Tuning a nanobody against a DUF5071 domain-containing protein

The target is a DUF5071 domain-containing protein from Bacillales, with the sequence: MDVRELIPEHKSDFERIEKLKNRDIESIRPIIPELMQWLQDSNWPIAFDVREILLPFNKDLLPHIRYVLNTSDGEWKYFLLTDFVSQLPKETIAELEHELIQITSNPSESDKYSEVDEAAQHILNSLYG

The starting nanobody, numbered sequentially rather than by an antibody scheme, is: EVQLVESGGGLVQPGGSLRLSCTTSTSNFDFVYLGWYRQAPGKQRELVASILLSGSTYYADSMKGRFTISRDNARNTVFLEMNNLTTEDTAVYYCNAFELLSGGGSAAYWGQGTQVTVSS

Computed backbone of the complex, before any changes:
Amino acid sequence: MDVRELIPEHKSDFERIEKLKNRDIESIRPIIPELMQWLQDSNWPIAFDVREILLPFNKDLLPHIRYVLNTSDGEWKYFLLTDFVSQLPKETIAELEHELIQITSNPSESDKYSEVDEAAQHILNSLYG
Amino acid sequence: EVQLVESGGGLVQPGGSLRLSCTTSTSNFDFVYLGWYRQAPGKQRELVASILLSGSTYYADSMKGRFTISRDNARNTVFLEMNNLTTEDTAVYYCNAFELLSGGGSAAYWGQGTQVTVSS
Repeated sequence: MDVRELIPEHKSDFERIEKLKNRDIESIRPIIPELMQWLQDSNWPIAFDVREILLPFNKDLLPHIRYVLNTSDGEWKYFLLTDFVSQLPKETIAELEHELIQITSNPSESDKYSEVDEAAQHILNSLYG
Repeated sequence: EVQLVESGGGLVQPGGSLRLSCTTSTSNFDFVYLGWYRQAPGKQRELVASILLSGSTYYADSMKGRFTISRDNARNTVFLEMNNLTTEDTAVYYCNAFELLSGGGSAAYWGQGTQVTVSS
């Protein structure tokens, strides 16, 4: 079965989530970008499960995280930082230190509106604390 | 009060080089992050390069291979070496420092800027 058929089709697609949980982790790797889309709102019913599926990729998530952080989608960035990046190992979070400081020190208007700068600050505090 | 003073800007021909420096008034140069940003007329301020206390560096894509950031903590100074300059590098260059404060806050500091003009 092609792994692309397992990309969730709606925010309550627990059928596909269960199939993804039973797949070998390397077979999921090609659809990481599509799964990241389901982290746009942590209130979506499958958001927790998608985070749990993605977290084991660890440092391989960094290019995808950086992609989101470079968008103007403040709400996606806020949820990504508060509910996903915060759960990564500290050594992986440290790879984002430049990006986190840039957001905190020089936030865009959308970053301020969605409190992305405050989320980045909180992660930096945990990293140095 | 933390004050950042940039110097080393000026007029240079295309293909030329400049070295910017930024010196702080504080005796403790323990900023976790030092950065160089630039702003051309009518454009938004953009990151050029940054360096962490650890020595880790970051460069915006268009600066890679041409610009080098470094810090000398003993002299309270951060540098930006700019090589192979083009007219698109014409801008005011700003020094930026960042620190985390006790109690969970942070502070960012900005210099007044130094003009770089690349013109034949």

Every structure and binding outcome here is computed, and none has been measured.

In trial 1, with Y33L, E99Q and S102R applied, binding to the target is predicted to be greatly reduced. The binder's Y33, in CDR1, rests against the target's I101 and Q102, whereas its CDR3 residues E99 and S102 make no lasting contact. The variant cannot be placed reliably on the target, so no new contacts can be read and no single mutation blamed. The starting nanobody remains the working design.

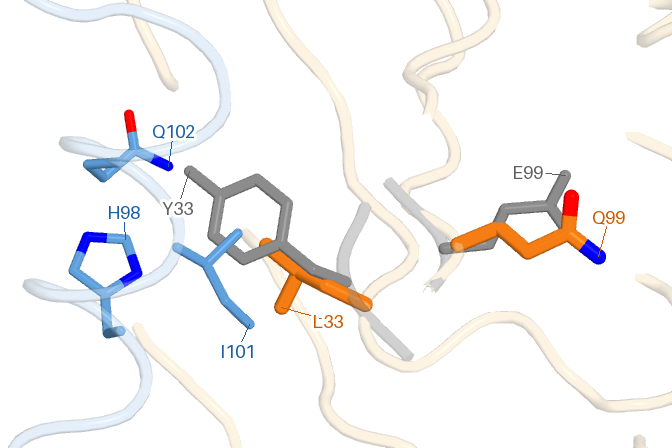
Y33L and E99Q near the target's H98, I101 and Q102, with old side chains gray, new ones orange and target residues blue. Only one of the repeated predictions is pictured each time, with dashes for its possible hydrogen bonds; the description keeps to bonds found in a majority of the models.

In trial 2, the V32I and G104E mutations strongly boost predicted affinity. In CDR1, V32 touches only the target's Y128, while isoleucine, one carbon larger, also reaches I101. In CDR3, E104 lies against the target's N125, replacing the glycine's backbone hydrogen bonds to Q121 and N125. Fuller hydrophobic packing at position 32 is a plausible reason for the gain, though the two effects are not separated. Both mutations enter the working design.

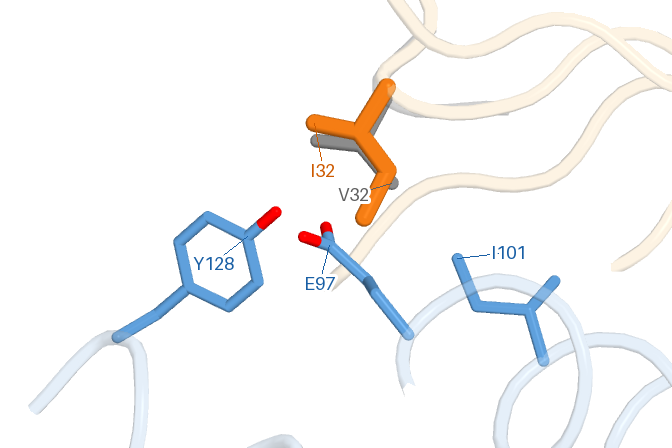
V32I with the target's E97, I101 and Y128.

In trial 3, upon N28L and E104G, the complex is predicted to form far less readily. Position 28 in CDR1 has no persistent contact as either residue, and restoring glycine at 104 gives up the packing on the target's N125. The binder also shifts, so that its Y33, L47 and S50 all lose hold of the target's Q102. Mutations can evidently disturb contacts elsewhere in a model. Neither is kept.

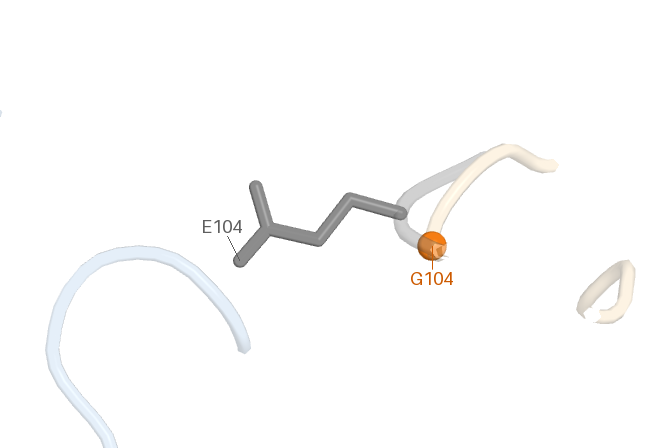
E104G, with the old binder laid onto the new pose and no target residue close enough to draw.

Trial 4 evaluates I51D and L100G, and the resulting binder is expected to be far looser than the working design. I51 in CDR2 only grazes the target's H98, but L100 in CDR3 sits against its L124 and Y128. Glycine removes that hydrophobic side chain, and aspartate puts a charge at a position that usually faces the nanobody's core. Either could be costly, but the model gives no dependable pose to check. Both are dropped.

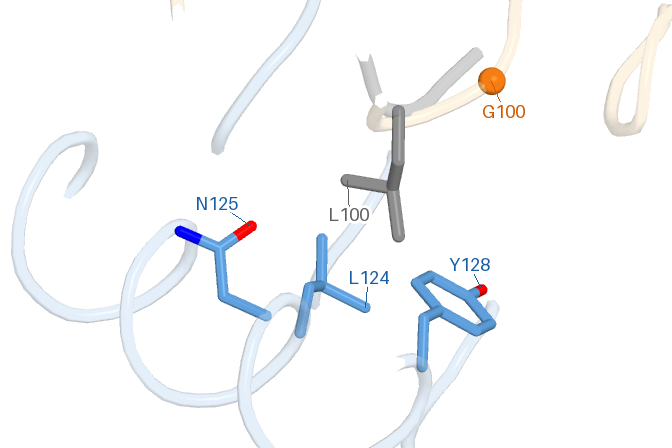
L100G with the target's L124, N125 and Y128.

In trial 5, the F98H, E104S and G105N variant looks in prediction like a much worse binder. All three positions are in CDR3: F98 covers the target's I101, T104 and L124, E104 leans on N125, and G105 skims Q121 and N125. A smaller, more polar histidine probably suits the largely hydrophobic patch under F98 poorly, although the variant's placement is too uncertain to confirm this. The working design stands.

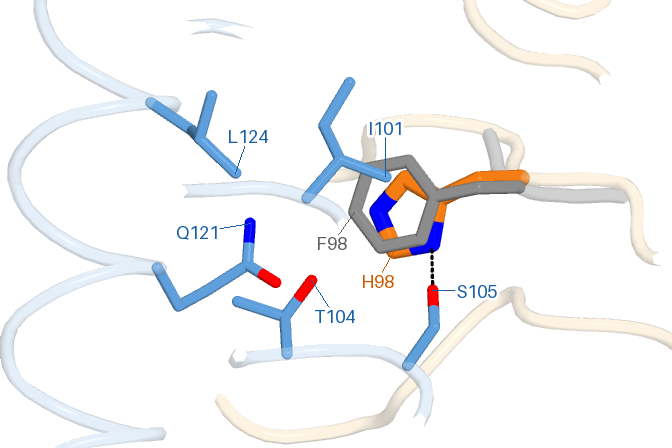
F98H with the target's I101, T104, S105, Q121 and L124.

In trial 6, with L100A and G105T applied, binding is presumably reduced. The nanobody is modelled in a different pose, where A100 brushes the target's P63 and H64 and T105 brushes R66. These faint contacts replace leucine's packing on L124 and Y128 and glycine's light touch on Q121 and N125. As in trial 4, a shortened side chain at 100 may leave CDR3 poorly anchored. The mutations are discarded.

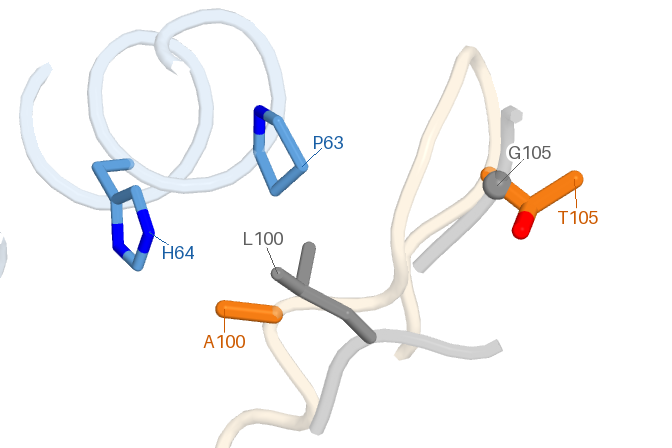
L100A and G105T with the target's P63 and H64, the old binder laid onto the new pose.

In trial 7, the F29S, S102R and E104G mutations boost predicted affinity. Neither position 29 in CDR1 nor 102 in CDR3 holds a steady contact before or after. G104 trades glutamate's packing on the target's N125 for a backbone hydrogen bond to it, and the binder's L100 loses the target's L124. These contacts do not clearly explain the gain. S102R and E104G each appeared earlier in a losing variant, which shows how little one combination says about its members. All three are carried forward.

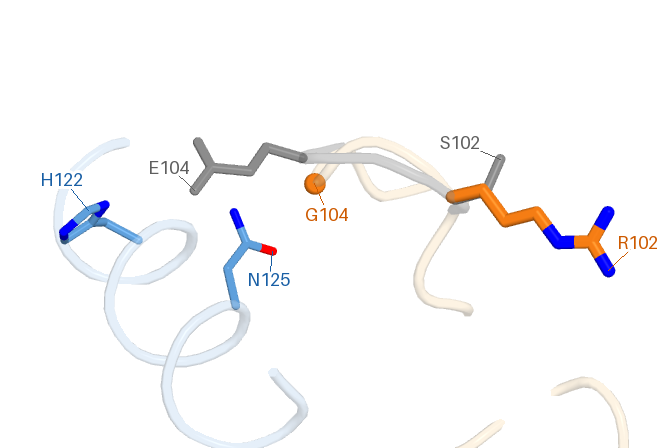
E104G and S102R with the target's H122 and N125.

In trial 8, upon S56F and F98V, the modelled complex forms far less readily. S56 in CDR2 hydrogen-bonds to the target's H98 through both backbone and side chain, and phenylalanine has no hydroxyl to offer. Valine is probably too short to span the target's I101, T104, S105 and L124 as F98 does. No trustworthy pose emerges, and the working design is unchanged.

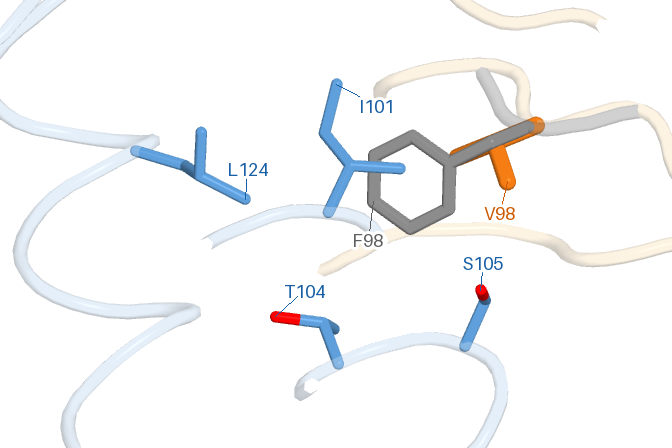
F98V with the target's I101, T104, S105 and L124, the variant laid onto the earlier pose.

Trial 9 tests L52F and S56I, both in CDR2, and the result is predicted to be a much looser binder. L52 fits against the target's E97 and H98, beside the hydrogen bonds from S56. The mutations add bulk at both positions and again remove the serine hydroxyl. Crowding around the target's histidine is a reasonable guess, since the variant has no reliable placement. Neither is retained.

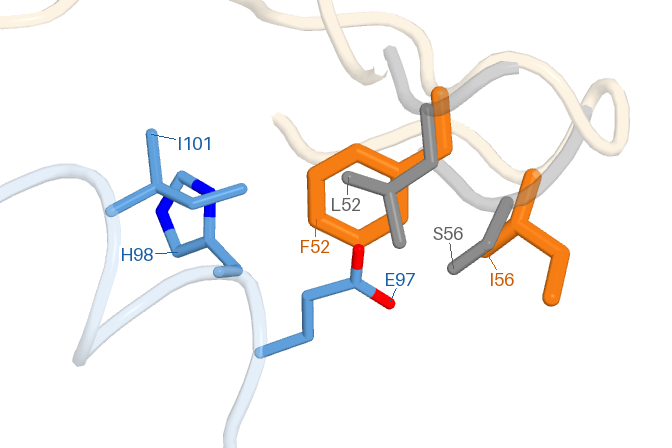
L52F and S56I with the target's E97, H98 and I101.

In trial 10, the Y33L and L100V variant looks like a worse binder in the model. L33 keeps tyrosine's contact with the target's I101 but not with Q102, while V100 still meets Y128. The binder's G105 and S106 gain backbone hydrogen bonds to the target's Q121, and G105 also to N125. However, its Y37 lets go of the target's N106, and L47 and S50 let go of Q102. New hydrogen bonds in CDR3 apparently do not make up for these losses, and the variant is set aside.

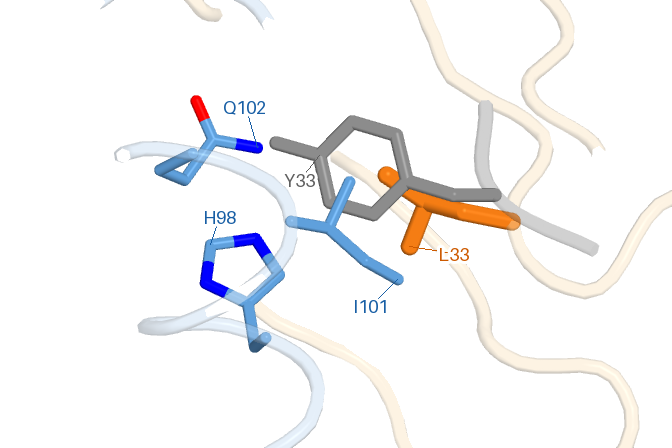
Y33L with the target's H98, I101 and Q102.

In trial 11, with Y33G and Y58G applied, predicted binding is enhanced. Y33 packs against the target's I101 and Q102, and Y58 in CDR2 against its H98 and E99, whereas the glycines only graze I101 and H98. The binder's S50 loses its hydrogen bond to Q102, but its R45 gains a backbone hydrogen bond to the target's N106, and its L100 now packs against L124 and N125. Removing the rings may let the nanobody settle better elsewhere. Both glycines join the working design.

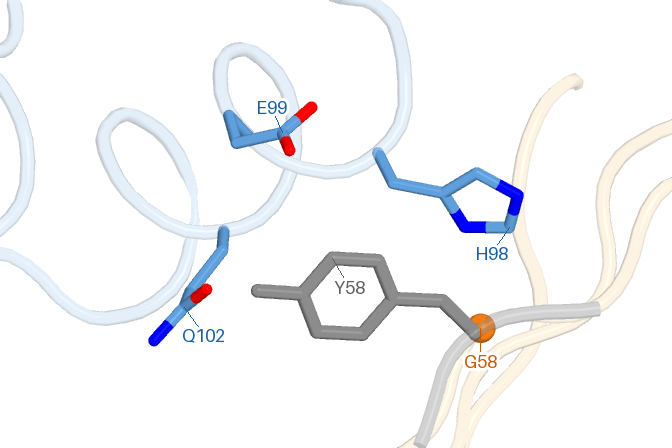
Y58G with the target's H98, E99 and Q102.

In trial 12, the I32F and L52Q mutations severely compromise predicted affinity. I32 sits against the target's I101 and Y128, where an aromatic ring may be too large. Glutamine replaces leucine's compact hydrophobic surface against the target's E97 and H98 with a flexible polar one. The model cannot settle on a pose, so both explanations are tentative. The working design stays as it is.

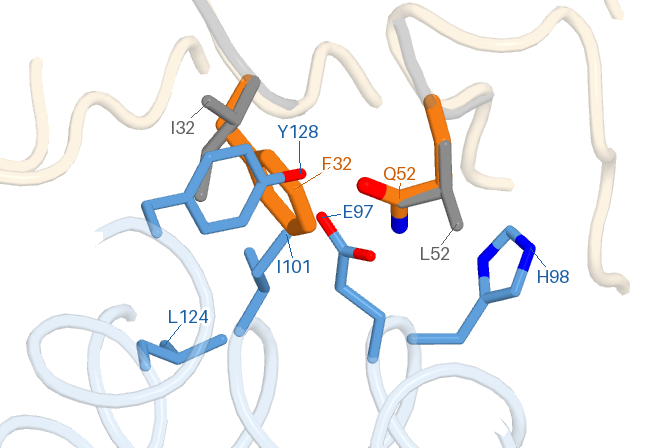
I32F and L52Q with the target's E97, H98, I101, L124 and Y128, the variant laid onto the earlier pose.

In trial 13, upon L52S, F98L and G104R, the complex is expected to form less readily. S52 gains a hydrogen bond to the target's E97 but no longer packs on H98. L98 keeps the target's I101 and T104 without reaching L124, and R104 loses glycine's slight contact with N125. Elsewhere the binder's I32, N96 and S106 make new contacts with the target's L124, S105 and Q121, respectively. The reduced coverage at 52 and 98 may outweigh these gains. None of the three is kept.

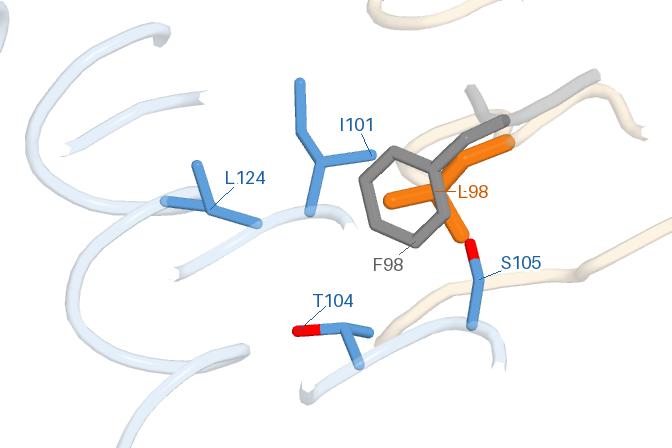
F98L with the target's I101, T104, S105 and L124.

Trial 14 examines N28L and S29E, and the resulting binder is modelled as far looser than the working design. Neither CDR1 position has a stable contact before or after, yet the pose moves. Direct contacts do not account for this, though a change in the loop's shape might. Both mutations are dropped.

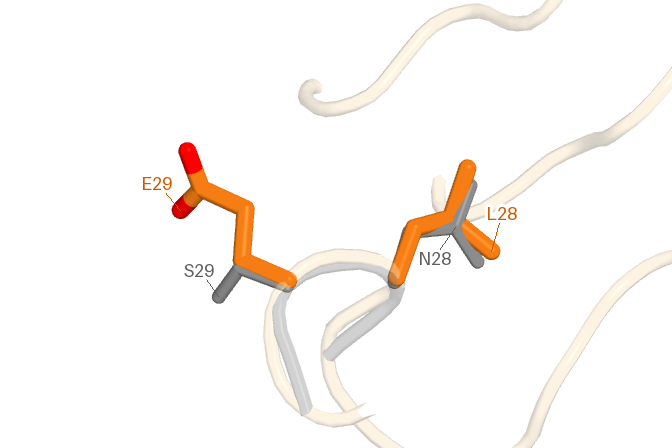
N28L and S29E, with the old binder laid onto the new pose and no target residue close enough to draw.

In trial 15, the G33V and S106D variant looks like a far worse binder in prediction. Valine adds a branched side chain where G33 just brushes the target's I101. In CDR3, S106 both packs against and hydrogen-bonds to the target's Q121, and aspartate would bring a charge into that close fit. With no credible pose, either mutation could be responsible. Neither is adopted.

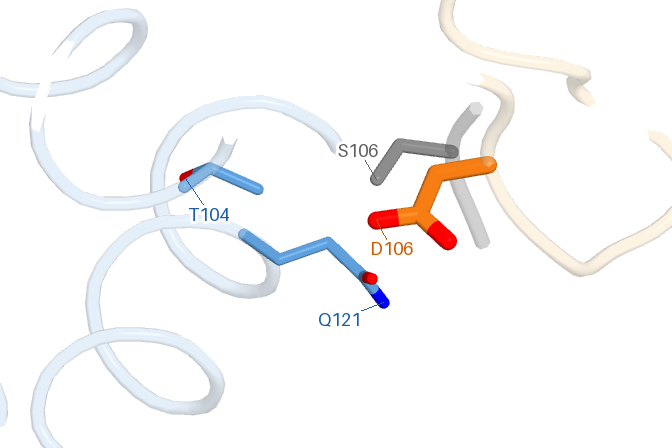
S106D with the target's T104 and Q121, the variant laid onto the earlier pose.

In trial 16, with G33W, T57E and A108L applied, binding is presumably reduced. Unlike glycine, W33 spreads over the target's H98, I101 and Q102. Position 57 in CDR2 still only skims H98, and 108 in CDR3 still rests on the target's S105. The binder's Y37 gains a hydrogen bond to Q102 and its F98 reaches S105, but framework residues Y37 and R45 lose the target's N106. Bulk at 33 may add local contact at the expense of that anchor. The working design holds.

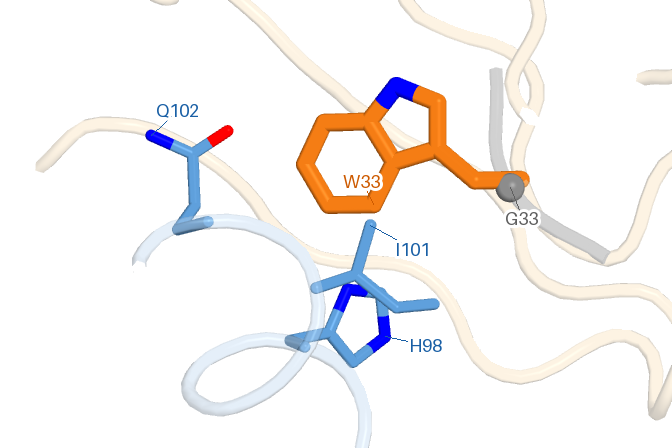
G33W with the target's H98, I101 and Q102.

In trial 17, the N28L and G58Y mutations leave predicted affinity about the same. L28 stays clear of the target, the restored Y58 packs on the target's H98, and the binder's S106 gains a backbone hydrogen bond to Q121. Unless the effects cancel, N28L is tolerated here, and the gain in trial 11 may owe more to Y33G than to Y58G. The mutations are not carried forward.

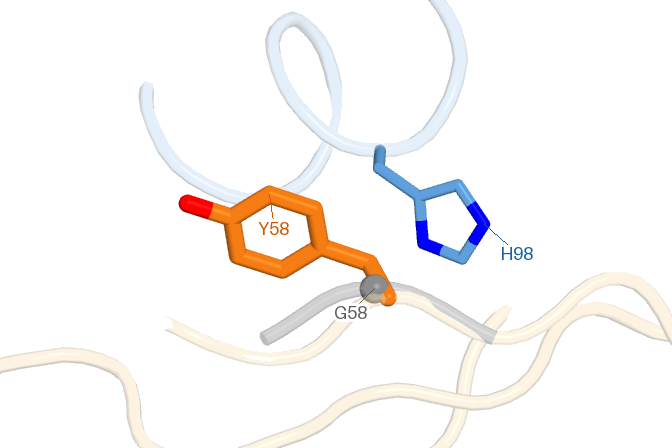
G58Y with the target's H98.

In trial 18, upon L52Q, G58Y and F98W, the complex is predicted to form far less readily. Tyrosine at 58 has just appeared tolerable, so suspicion falls on the other two. Glutamine again replaces the leucine lying on the target's E97 and H98, and tryptophan may overfill the space F98 occupies against I101, T104 and L124. The pose is too uncertain to tell, and the variant is discarded.

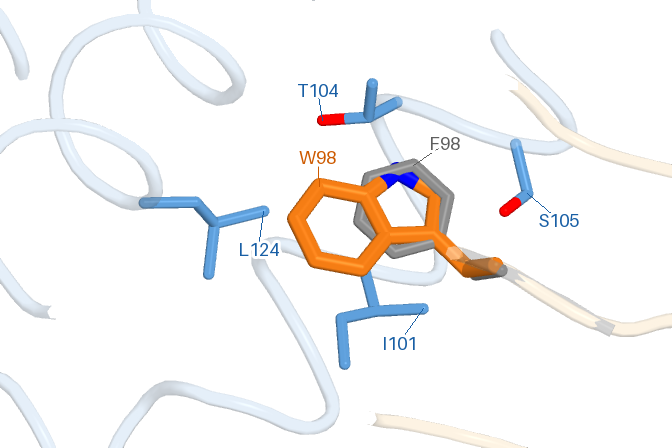
F98W with the target's I101, T104, S105 and L124, the variant laid onto the earlier pose.

The best design overall comes from trial 11 and carries F29S, V32I, Y33G, Y58G and S102R, with position 104 back at glycine. It is predicted to bind far better than the start, through a confidently modelled interface.

Its sequence is: EVQLVESGGGLVQPGGSLRLSCTTSTSNSDFIGLGWYRQAPGKQRELVASILLSGSTGYADSMKGRFTISRDNARNTVFLEMNNLTTEDTAVYYCNAFELLRGGGSAAYWGQGTQVTVSS

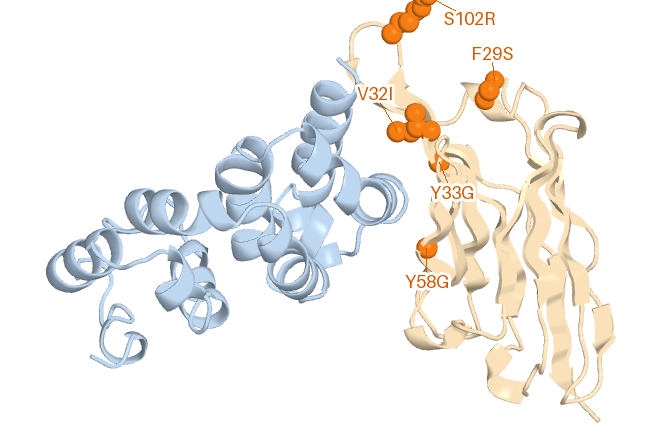
The whole final complex, with the target pale blue, the binder pale orange and side chains that differ from the start as orange spheres.

The predictions favor a binder that covers the target's helical patch of I101, T104, L124 and Y128 with well-sized hydrophobic side chains: isoleucine at 32, phenylalanine at 98 and leucine at 100. At the target's E97 and H98 they favor leucine at 52, with small hydrogen-bonding serines at 50 and 56. The binder's S106 holds the target's Q121, its A108 rests on S105, and its framework L47 meets Q102, while Y37, R45 and W110 gather around the loop residue N106. Glycine appears to suit position 33, and position 58 seems to accept either glycine or tyrosine.

The predictions argue against replacing F98 or L52, shortening L100, putting bulky hydrophobic residues at 56, or placing an aromatic ring at 32 or an aspartate at 106. Each of these was tested alongside other mutations, so the individual verdicts are inferences. The predictions also caution against adding contacts in one place when the framework loses its hold on the target's N106 in return.